Our target was subunit B of the bacterial aspartyl/glutamyl-tRNA(Asn/Gln) amidotransferase, or rather a short stretch of it. The site was a mostly helical surface with an adjoining loop, and the binder was a nanobody of 121 residues.

The target sequence: MGLRQISDNIEIERICDEVIAANPKQVADYRGGKEKAFNSLVGQVMKLTKGKANPQQVNEILKRKLSG

The starting nanobody: QVQLVETGGGSVQAGDSLTLSCAASERISSFEFMGWYRQVPGKEREPVAALFISDGTTNYADSVEGRFTISRDNAKNTMYLRMSSLKPEDTAVYYCAALLRDTDDPGGFYWGQGTQVTVSS

In silico complex, binder last:
């Protein structure tokens, strides 16, 4: 009953890592204080998951990974 | 401040068609992503259709592929879900959602209040 949730998080985290690695300019912009760069990254994660990822989880995972 | 309002829900028979509308208070070009979700009581909200604004890419849940079509009218700031060959299992509250492109609120998705679709056998 908790295994799907753990597996989904691992998959979403992997995709977030791929988006971060593929978008160095947006990542640098966001880390430099240009908060408007964030939603482009969210959109790309949503696209790679074909819209199936939980948007709240995507936001939380990306914010954590980008905060350093 | 983005407002999304769904309309077009109702009660229909299996096999019928129905078109939902999602009117947005912002231009469609202001969004990264817009989508349709649905929720059956007692279950989590599930994705139905996704529209990625910059390149027009669309994706659909397996259960609706070939039956549902997402589209938009930029002049009316409105996204649509055309649902054909409706089945009783499509019965749910349908929500639209949108992610603003450039915003002071990073990562915020906006949601409508939902519109009920009921499909009888």
């Amino acid at each position: 009953m908790g295994l799907r949730q753990i597996s989904d998080n691992i998959e979403i985290e992997r995709i977030c890592d791929e988006v971060i690695a593929a978008n160095p300019k947006q990542v640098a912009d966001y880390r430099g204080g240009k908060e408007k760069a964030f939603n482009s990254l969210v959109g790309q994660v949503m696209k790679l998951t074909k819209g199936k990822a939980n948007p709240q989880q995507v936001n939380e995972i990306l914010k954590r990974k980008l905060s350093g | 401040q983005v407002q999304l309002v769904e309309t077009g829900g109702g009660s229909v028979q299996a096999g019928d068609s129905l078109t939902l509308s999602c009117a947005a208070s912002e231009r469609i070009s202001s969004f990264e992503f817009m989508g349709w979700y649905r929720q059956v009581p007692g279950k989590e909200r599930e994705p139905v259709a996704a529209l990625f604004i910059s390149d027009g890419t669309t994706n659909y849940a397996d259960s609706v592929e070939g039956r549902f079509t997402i589209s938009r009218d930029n002049a009316k700031n409105t996204m649509y879900l055309r649902m054909s060959s409706l089945k009783p299992e499509d019965t749910a509250v349908y929500y639209c959602a949108a992610l603003l492109r450039d915003t002071d609120d990073p990562g915020g998705f906006y949601w409508g209040q939902g519109t009920q679709v009921t499909v009888s056998s």

Residues are numbered sequentially along each chain, without an antibody numbering scheme. Every structure and effect described here was predicted by computation and judged at the interface, with nothing measured. Each candidate was built on the best design so far and compared with it.

We began with D102R/G107T, in the binder's CDR3. Asp102 had rested against the target's Lys36, and the backbone of Gly107 had hydrogen-bonded to the target's Asn39 and Asn59. The pair was predicted to be deleterious. Arg102 only grazed Lys36, and Thr107 lacked the glycine's hydrogen bonds. Charge repulsion or a crowded backbone could have been responsible, but this candidate could not separate them.

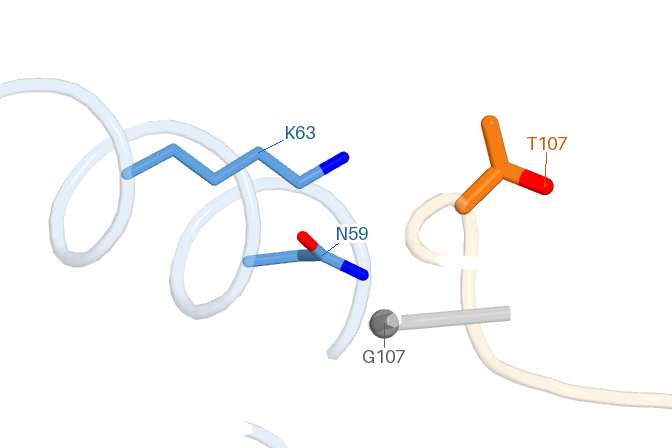
G107T near the target's Asn59 and Lys63, with the old binder laid onto the new pose, the old side chain gray, the new one orange and target residues blue. Dashes in these pictures mark polar contacts in a single prediction; only those that persist from model to model count as bonds in the text.

Next came P106D. The binder's proline had lain against the target's Glu35 and Phe38, with a backbone hydrogen bond to Lys63. Predicted affinity decreased. The aspartate formed a salt bridge with Lys63 but gave up the proline's contacts, so an exposed charge pair was apparently poor compensation for a rigid ring against an aromatic surface.

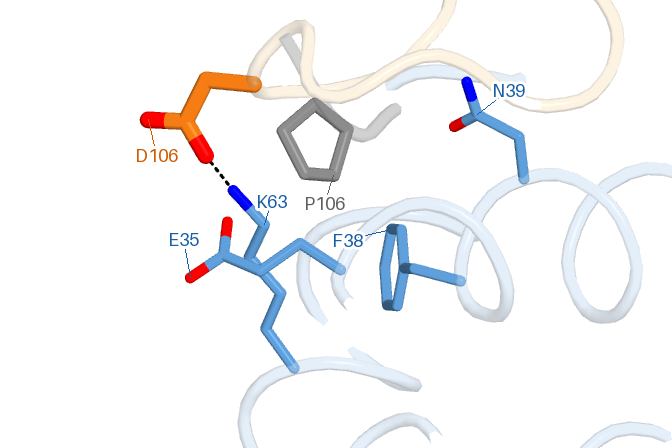
P106D with the target's Glu35, Phe38, Asn39 and Lys63.

F52L/D102E changed the CDR2 phenylalanine that covered the target's Met46 and Lys47, along with the aspartate beside Lys36. This candidate was predicted to bind more weakly. Glu102 gained a salt bridge to Lys36, while Leu52 left its former partners for the target's Gly43. The lost aromatic packing may have outweighed the new charge pair.

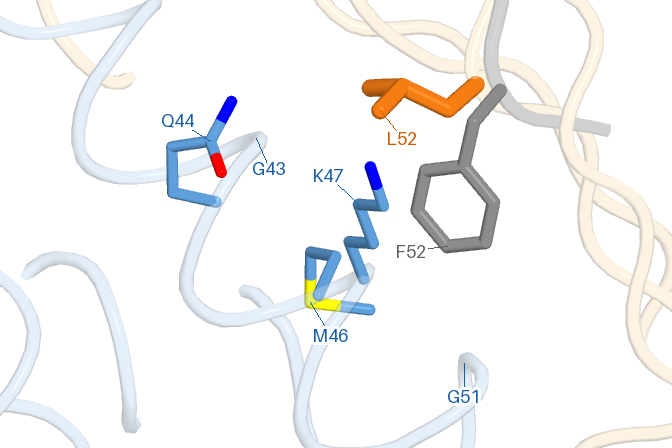
F52L among the target's Gly43, Met46 and Lys47.

L99Y/F109H altered two hydrophobic residues in CDR3. Leu99 had touched the target's Asn39 and Val42, and Phe109 its Val42, Met46 and Pro55. Predicted affinity fell sharply. The binder could not be placed reliably, so no new contacts could be read. Both mutations brought polar groups toward a largely nonpolar patch, a plausible source of trouble.

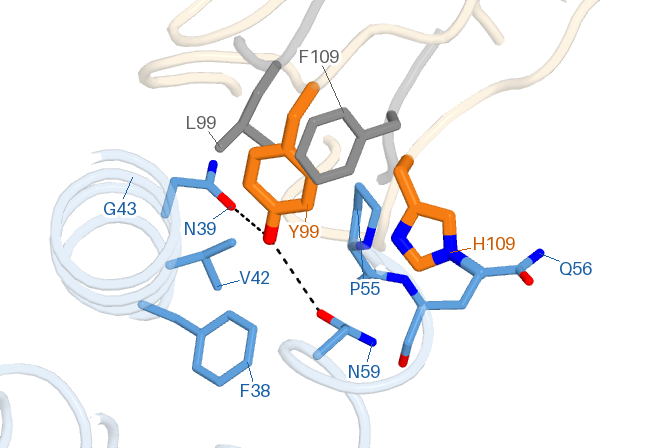
L99Y/F109H near the target's Asn39, Val42, Pro55 and Asn59.

L99Y was then tried alone, again replacing the leucine against the target's Asn39 and Val42. It was predicted to be deleterious, though less so than the pair. Tyr99 kept those contacts and added hydrogen bonds to the target's Asn39 and Asn59, but the binder's Phe109 lost touch with Val42. The larger ring probably displaced its neighbor. The milder outcome also suggested that F109H had added to the earlier loss.

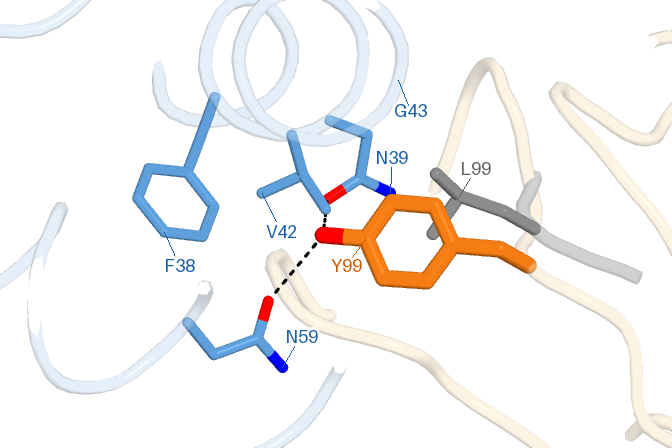
L99Y with the target's Asn39, Val42 and Asn59.

L99A cut the same leucine back to a methyl group. This candidate was predicted to bind far more weakly, and its placement was uncertain. Alanine presumably left unfilled the space over the target's Asn39 and Val42, which suggested that too little bulk suited this spot even less than too much.

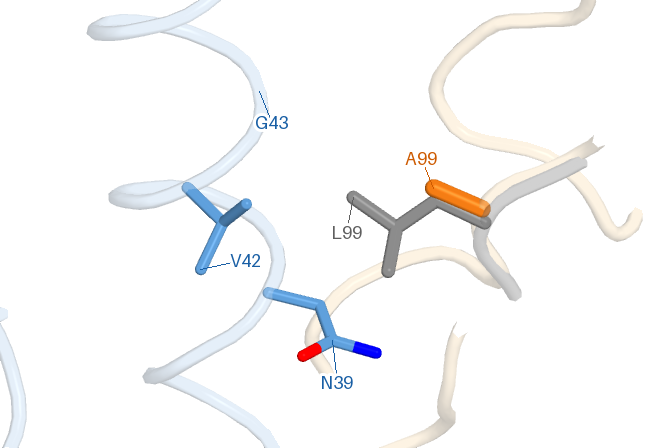
L99A near the target's Asn39, Val42 and Gly43, with the variant laid onto the earlier design's pose.

E32L/L99E exchanged side chains between Leu99 and the CDR1 residue Glu32, which had leaned on the target's Asn39 and Ser40. The exchange was predicted to be strongly deleterious, and again no dependable pose emerged. Burying a charge against the target's Val42 would likely be costly, although the loss of Glu32 could also have contributed.

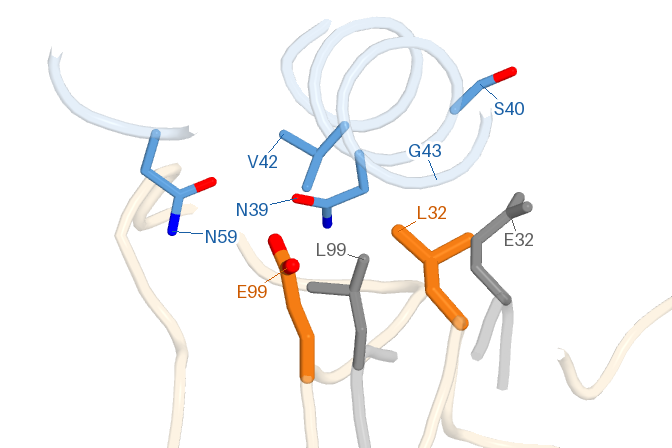
E32L/L99E near the target's Asn39, Ser40 and Val42.

E32D/T57V shortened that glutamate and removed the hydroxyl from the binder's Thr57, which had touched the target's Lys47. Predicted affinity decreased. Asp32 left Asn39 and Ser40 and only brushed the target's Gly43, Val57 hardly reached Lys47, and the binder's Pro106 lost its hydrogen bond to Lys63. Aspartate may have been too short to do the glutamate's job.

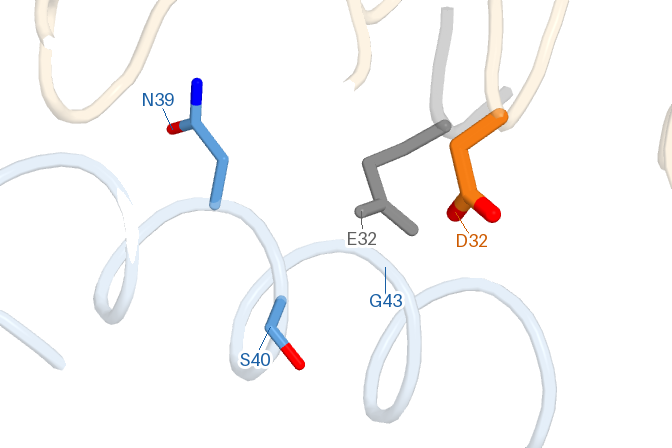
E32D with the target's Asn39, Ser40 and Gly43.

T57V by itself replaced the threonine beside the target's Lys47 with a residue of similar shape. It was predicted to be neutral and was not kept. Val57 made no lasting contact with the target, so the threonine's contact seemed dispensable. That pointed to E32D as the likelier cause of the preceding loss.

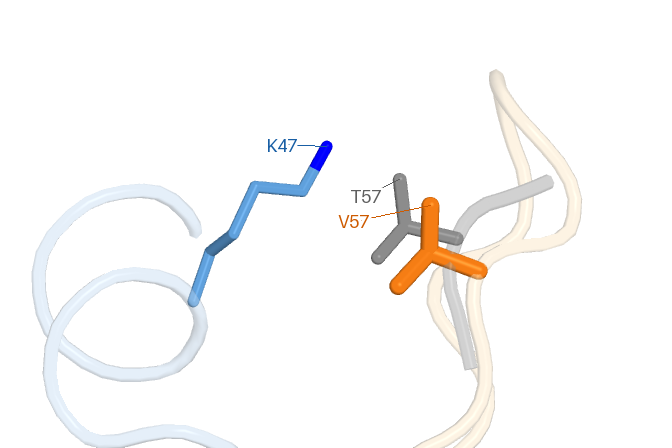
T57V near the target's Lys47.

F109W enlarged the binder's aromatic ring over the target's Val42, Met46 and Pro55. Predicted affinity increased, and this became the best design so far. Trp109 retained those contacts and added a hydrogen bond to the target's Asn59, while the binder's Asp102 eased away from Lys36. The indole probably suited the patch by offering a broad nonpolar face with a hydrogen-bond donor at its edge.

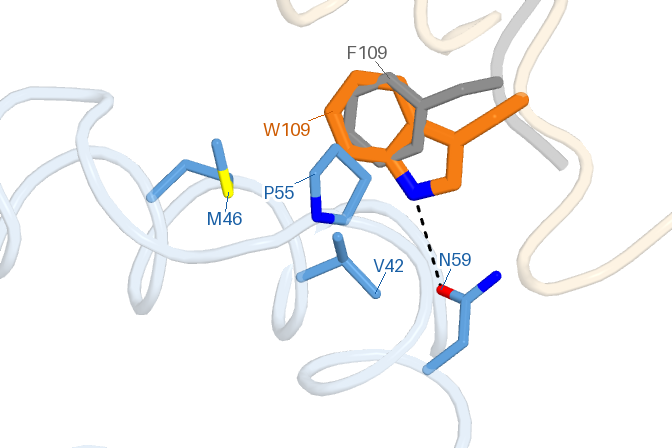
F109W with the target's Val42, Met46, Pro55 and Asn59.

With Trp109 carried forward, F52L was tested without a partner mutation, removing the ring that lay across the target's Met46 and Lys47. It was predicted to be strongly deleterious. Leu52 still reached Lys47 but no longer Met46. Leucine had missed that methionine both times, suggesting that hydrophobicity alone was insufficient and that the ring's reach and flat face mattered.

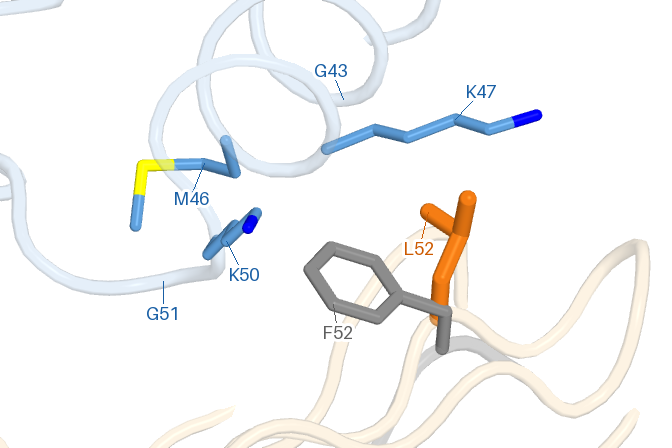
F52L with the target's Gly43, Met46, Lys47 and Lys50.

R101V replaced a CDR3 arginine that only skimmed the target's Lys36 and Asn39. Predicted affinity was essentially unchanged, and the arginine stayed. Val101 settled against Asn39 and Ser40, with a backbone hydrogen bond to Asn39. However, the binder's Leu99 and Leu100 lost their contacts with that asparagine, and its Asp62 lost a salt bridge to the target's Lys52. Gains and losses appeared to cancel.

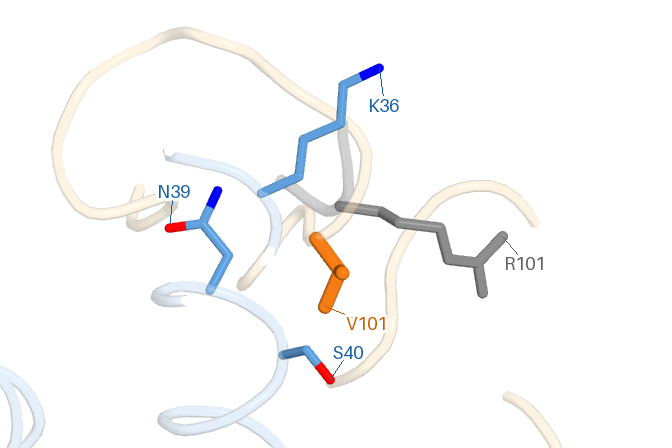
R101V with the target's Lys36, Asn39 and Ser40.

S29G removed a CDR1 side chain that had no persistent contact with the target. The mutation was predicted to be neutral and was set aside. Gly29 also stayed clear of the target, and any added loop flexibility seemed to matter little.

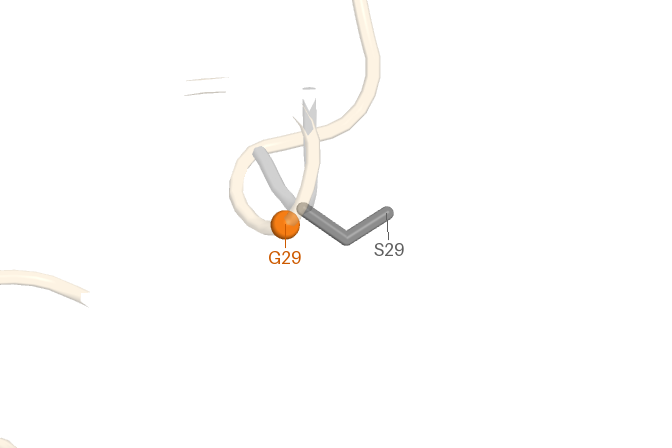
S29G, with no target residue close enough to be drawn.

F33M/D102N changed the CDR1 phenylalanine against the target's Met46 and the aspartate that by now only grazed Lys36. The pair was predicted to be beneficial and became the best design so far. Met33 still touched Met46, Asn102 remained marginal, and the binder's Glu32 regained contact with the target's Asn39. These small changes did not clearly explain the gain. A flexible methionine may have fitted better, but neither mutation was tested alone.

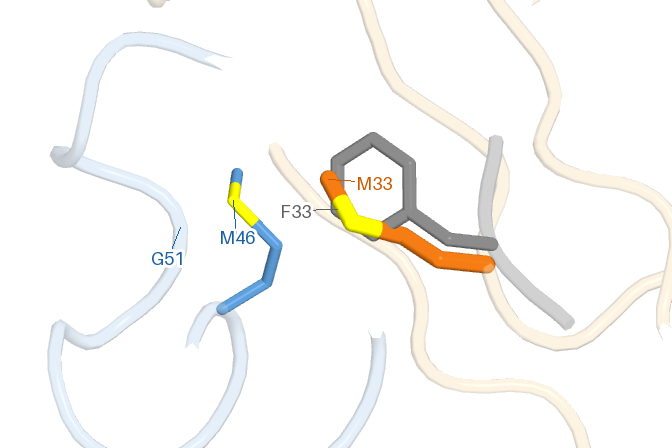
F33M with the target's Met46 and Gly51.

On that background, G107L put a side chain on the binder glycine whose backbone bonded to the target's Asn39 and Asn59. The candidate was predicted to bind more weakly. Leu107 touched the target's Glu35 but made neither hydrogen bond, and the binder's Pro106 slipped off Phe38. Threonine had lost the same bonds, so the loop probably needed glycine to approach this closely.

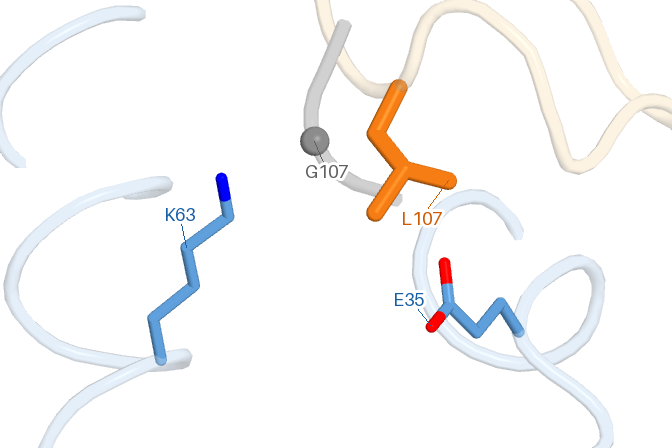
G107L near the target's Glu35 and Lys63, with the old binder laid onto the new pose.

R101V was revisited with Met33 and Asn102 in place, the binder's arginine still making only glancing contact with the target's Lys36 and Asn39. It was predicted to be neutral here too and was not retained. Val101 again engaged Asn39 and Ser40, while the binder's Glu32 and Leu99 lost touch with Asn39. Contacts around that asparagine seemed to have been redistributed with no net benefit.

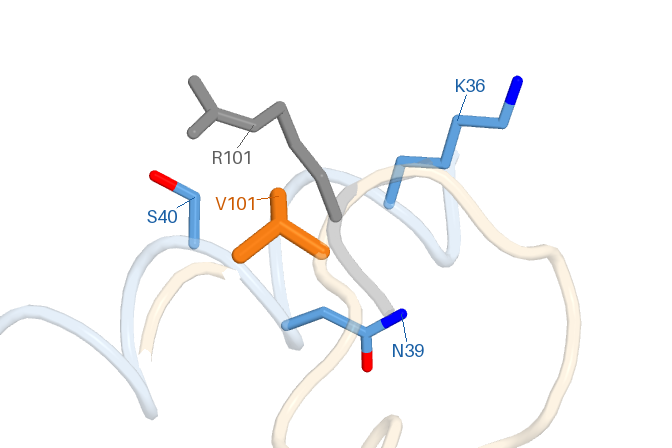
R101V in the design carrying F33M/D102N/F109W, with the target's Lys36, Asn39 and Ser40.

The best design overall carried F33M/D102N/F109W. It was predicted to bind far more tightly than the starting nanobody, although its modelled interface was only moderately certain.

Its sequence: QVQLVETGGGSVQAGDSLTLSCAASERISSFEMMGWYRQVPGKEREPVAALFISDGTTNYADSVEGRFTISRDNAKNTMYLRMSSLKPEDTAVYYCAALLRNTDDPGGWYWGQGTQVTVSS

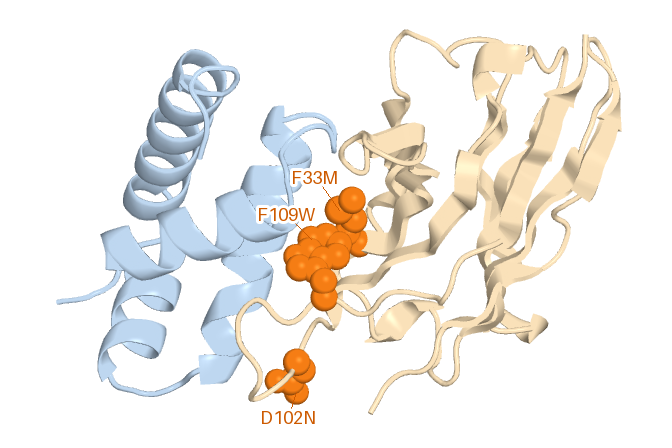
The whole final complex, with the target pale blue, the binder pale orange and the side chains that differ from the start as orange spheres.

So what did this target want from a binder? The predictions favored thorough coverage of its nonpolar patch at Val42, Met46 and Pro55. On the binder, that meant a large aromatic at 109, preferably tryptophan, a medium-sized hydrophobic leucine at 99, and phenylalanine at 52 spanning the target's Met46 and Lys47. Packing may have been the tryptophan's main contribution, since its hydrogen bond to the target's Asn59 did not persist in the final model. Methionine at 33 was favored in combination with asparagine at 102.

Around that core, the predictions favored keeping the binder's Pro106 against the target's Glu35 and Phe38, Gly107 for backbone bonds to the target's Asn39 and Asn59, and probably Glu32 for its reach. The binder's Asp55 and Asp62 paired with the target's Lys47 and Lys52 but were never varied, while binder positions 29, 57 and 101 tolerated the substitutions tried. The changes to avoid were shrinking or enlarging the binder's Leu99, shrinking its Phe52, adding a side chain at 107, and probably bringing charged or strongly polar side chains into the nonpolar patch. Above all, the predictions did not favor trading close packing for a new salt bridge or hydrogen bond.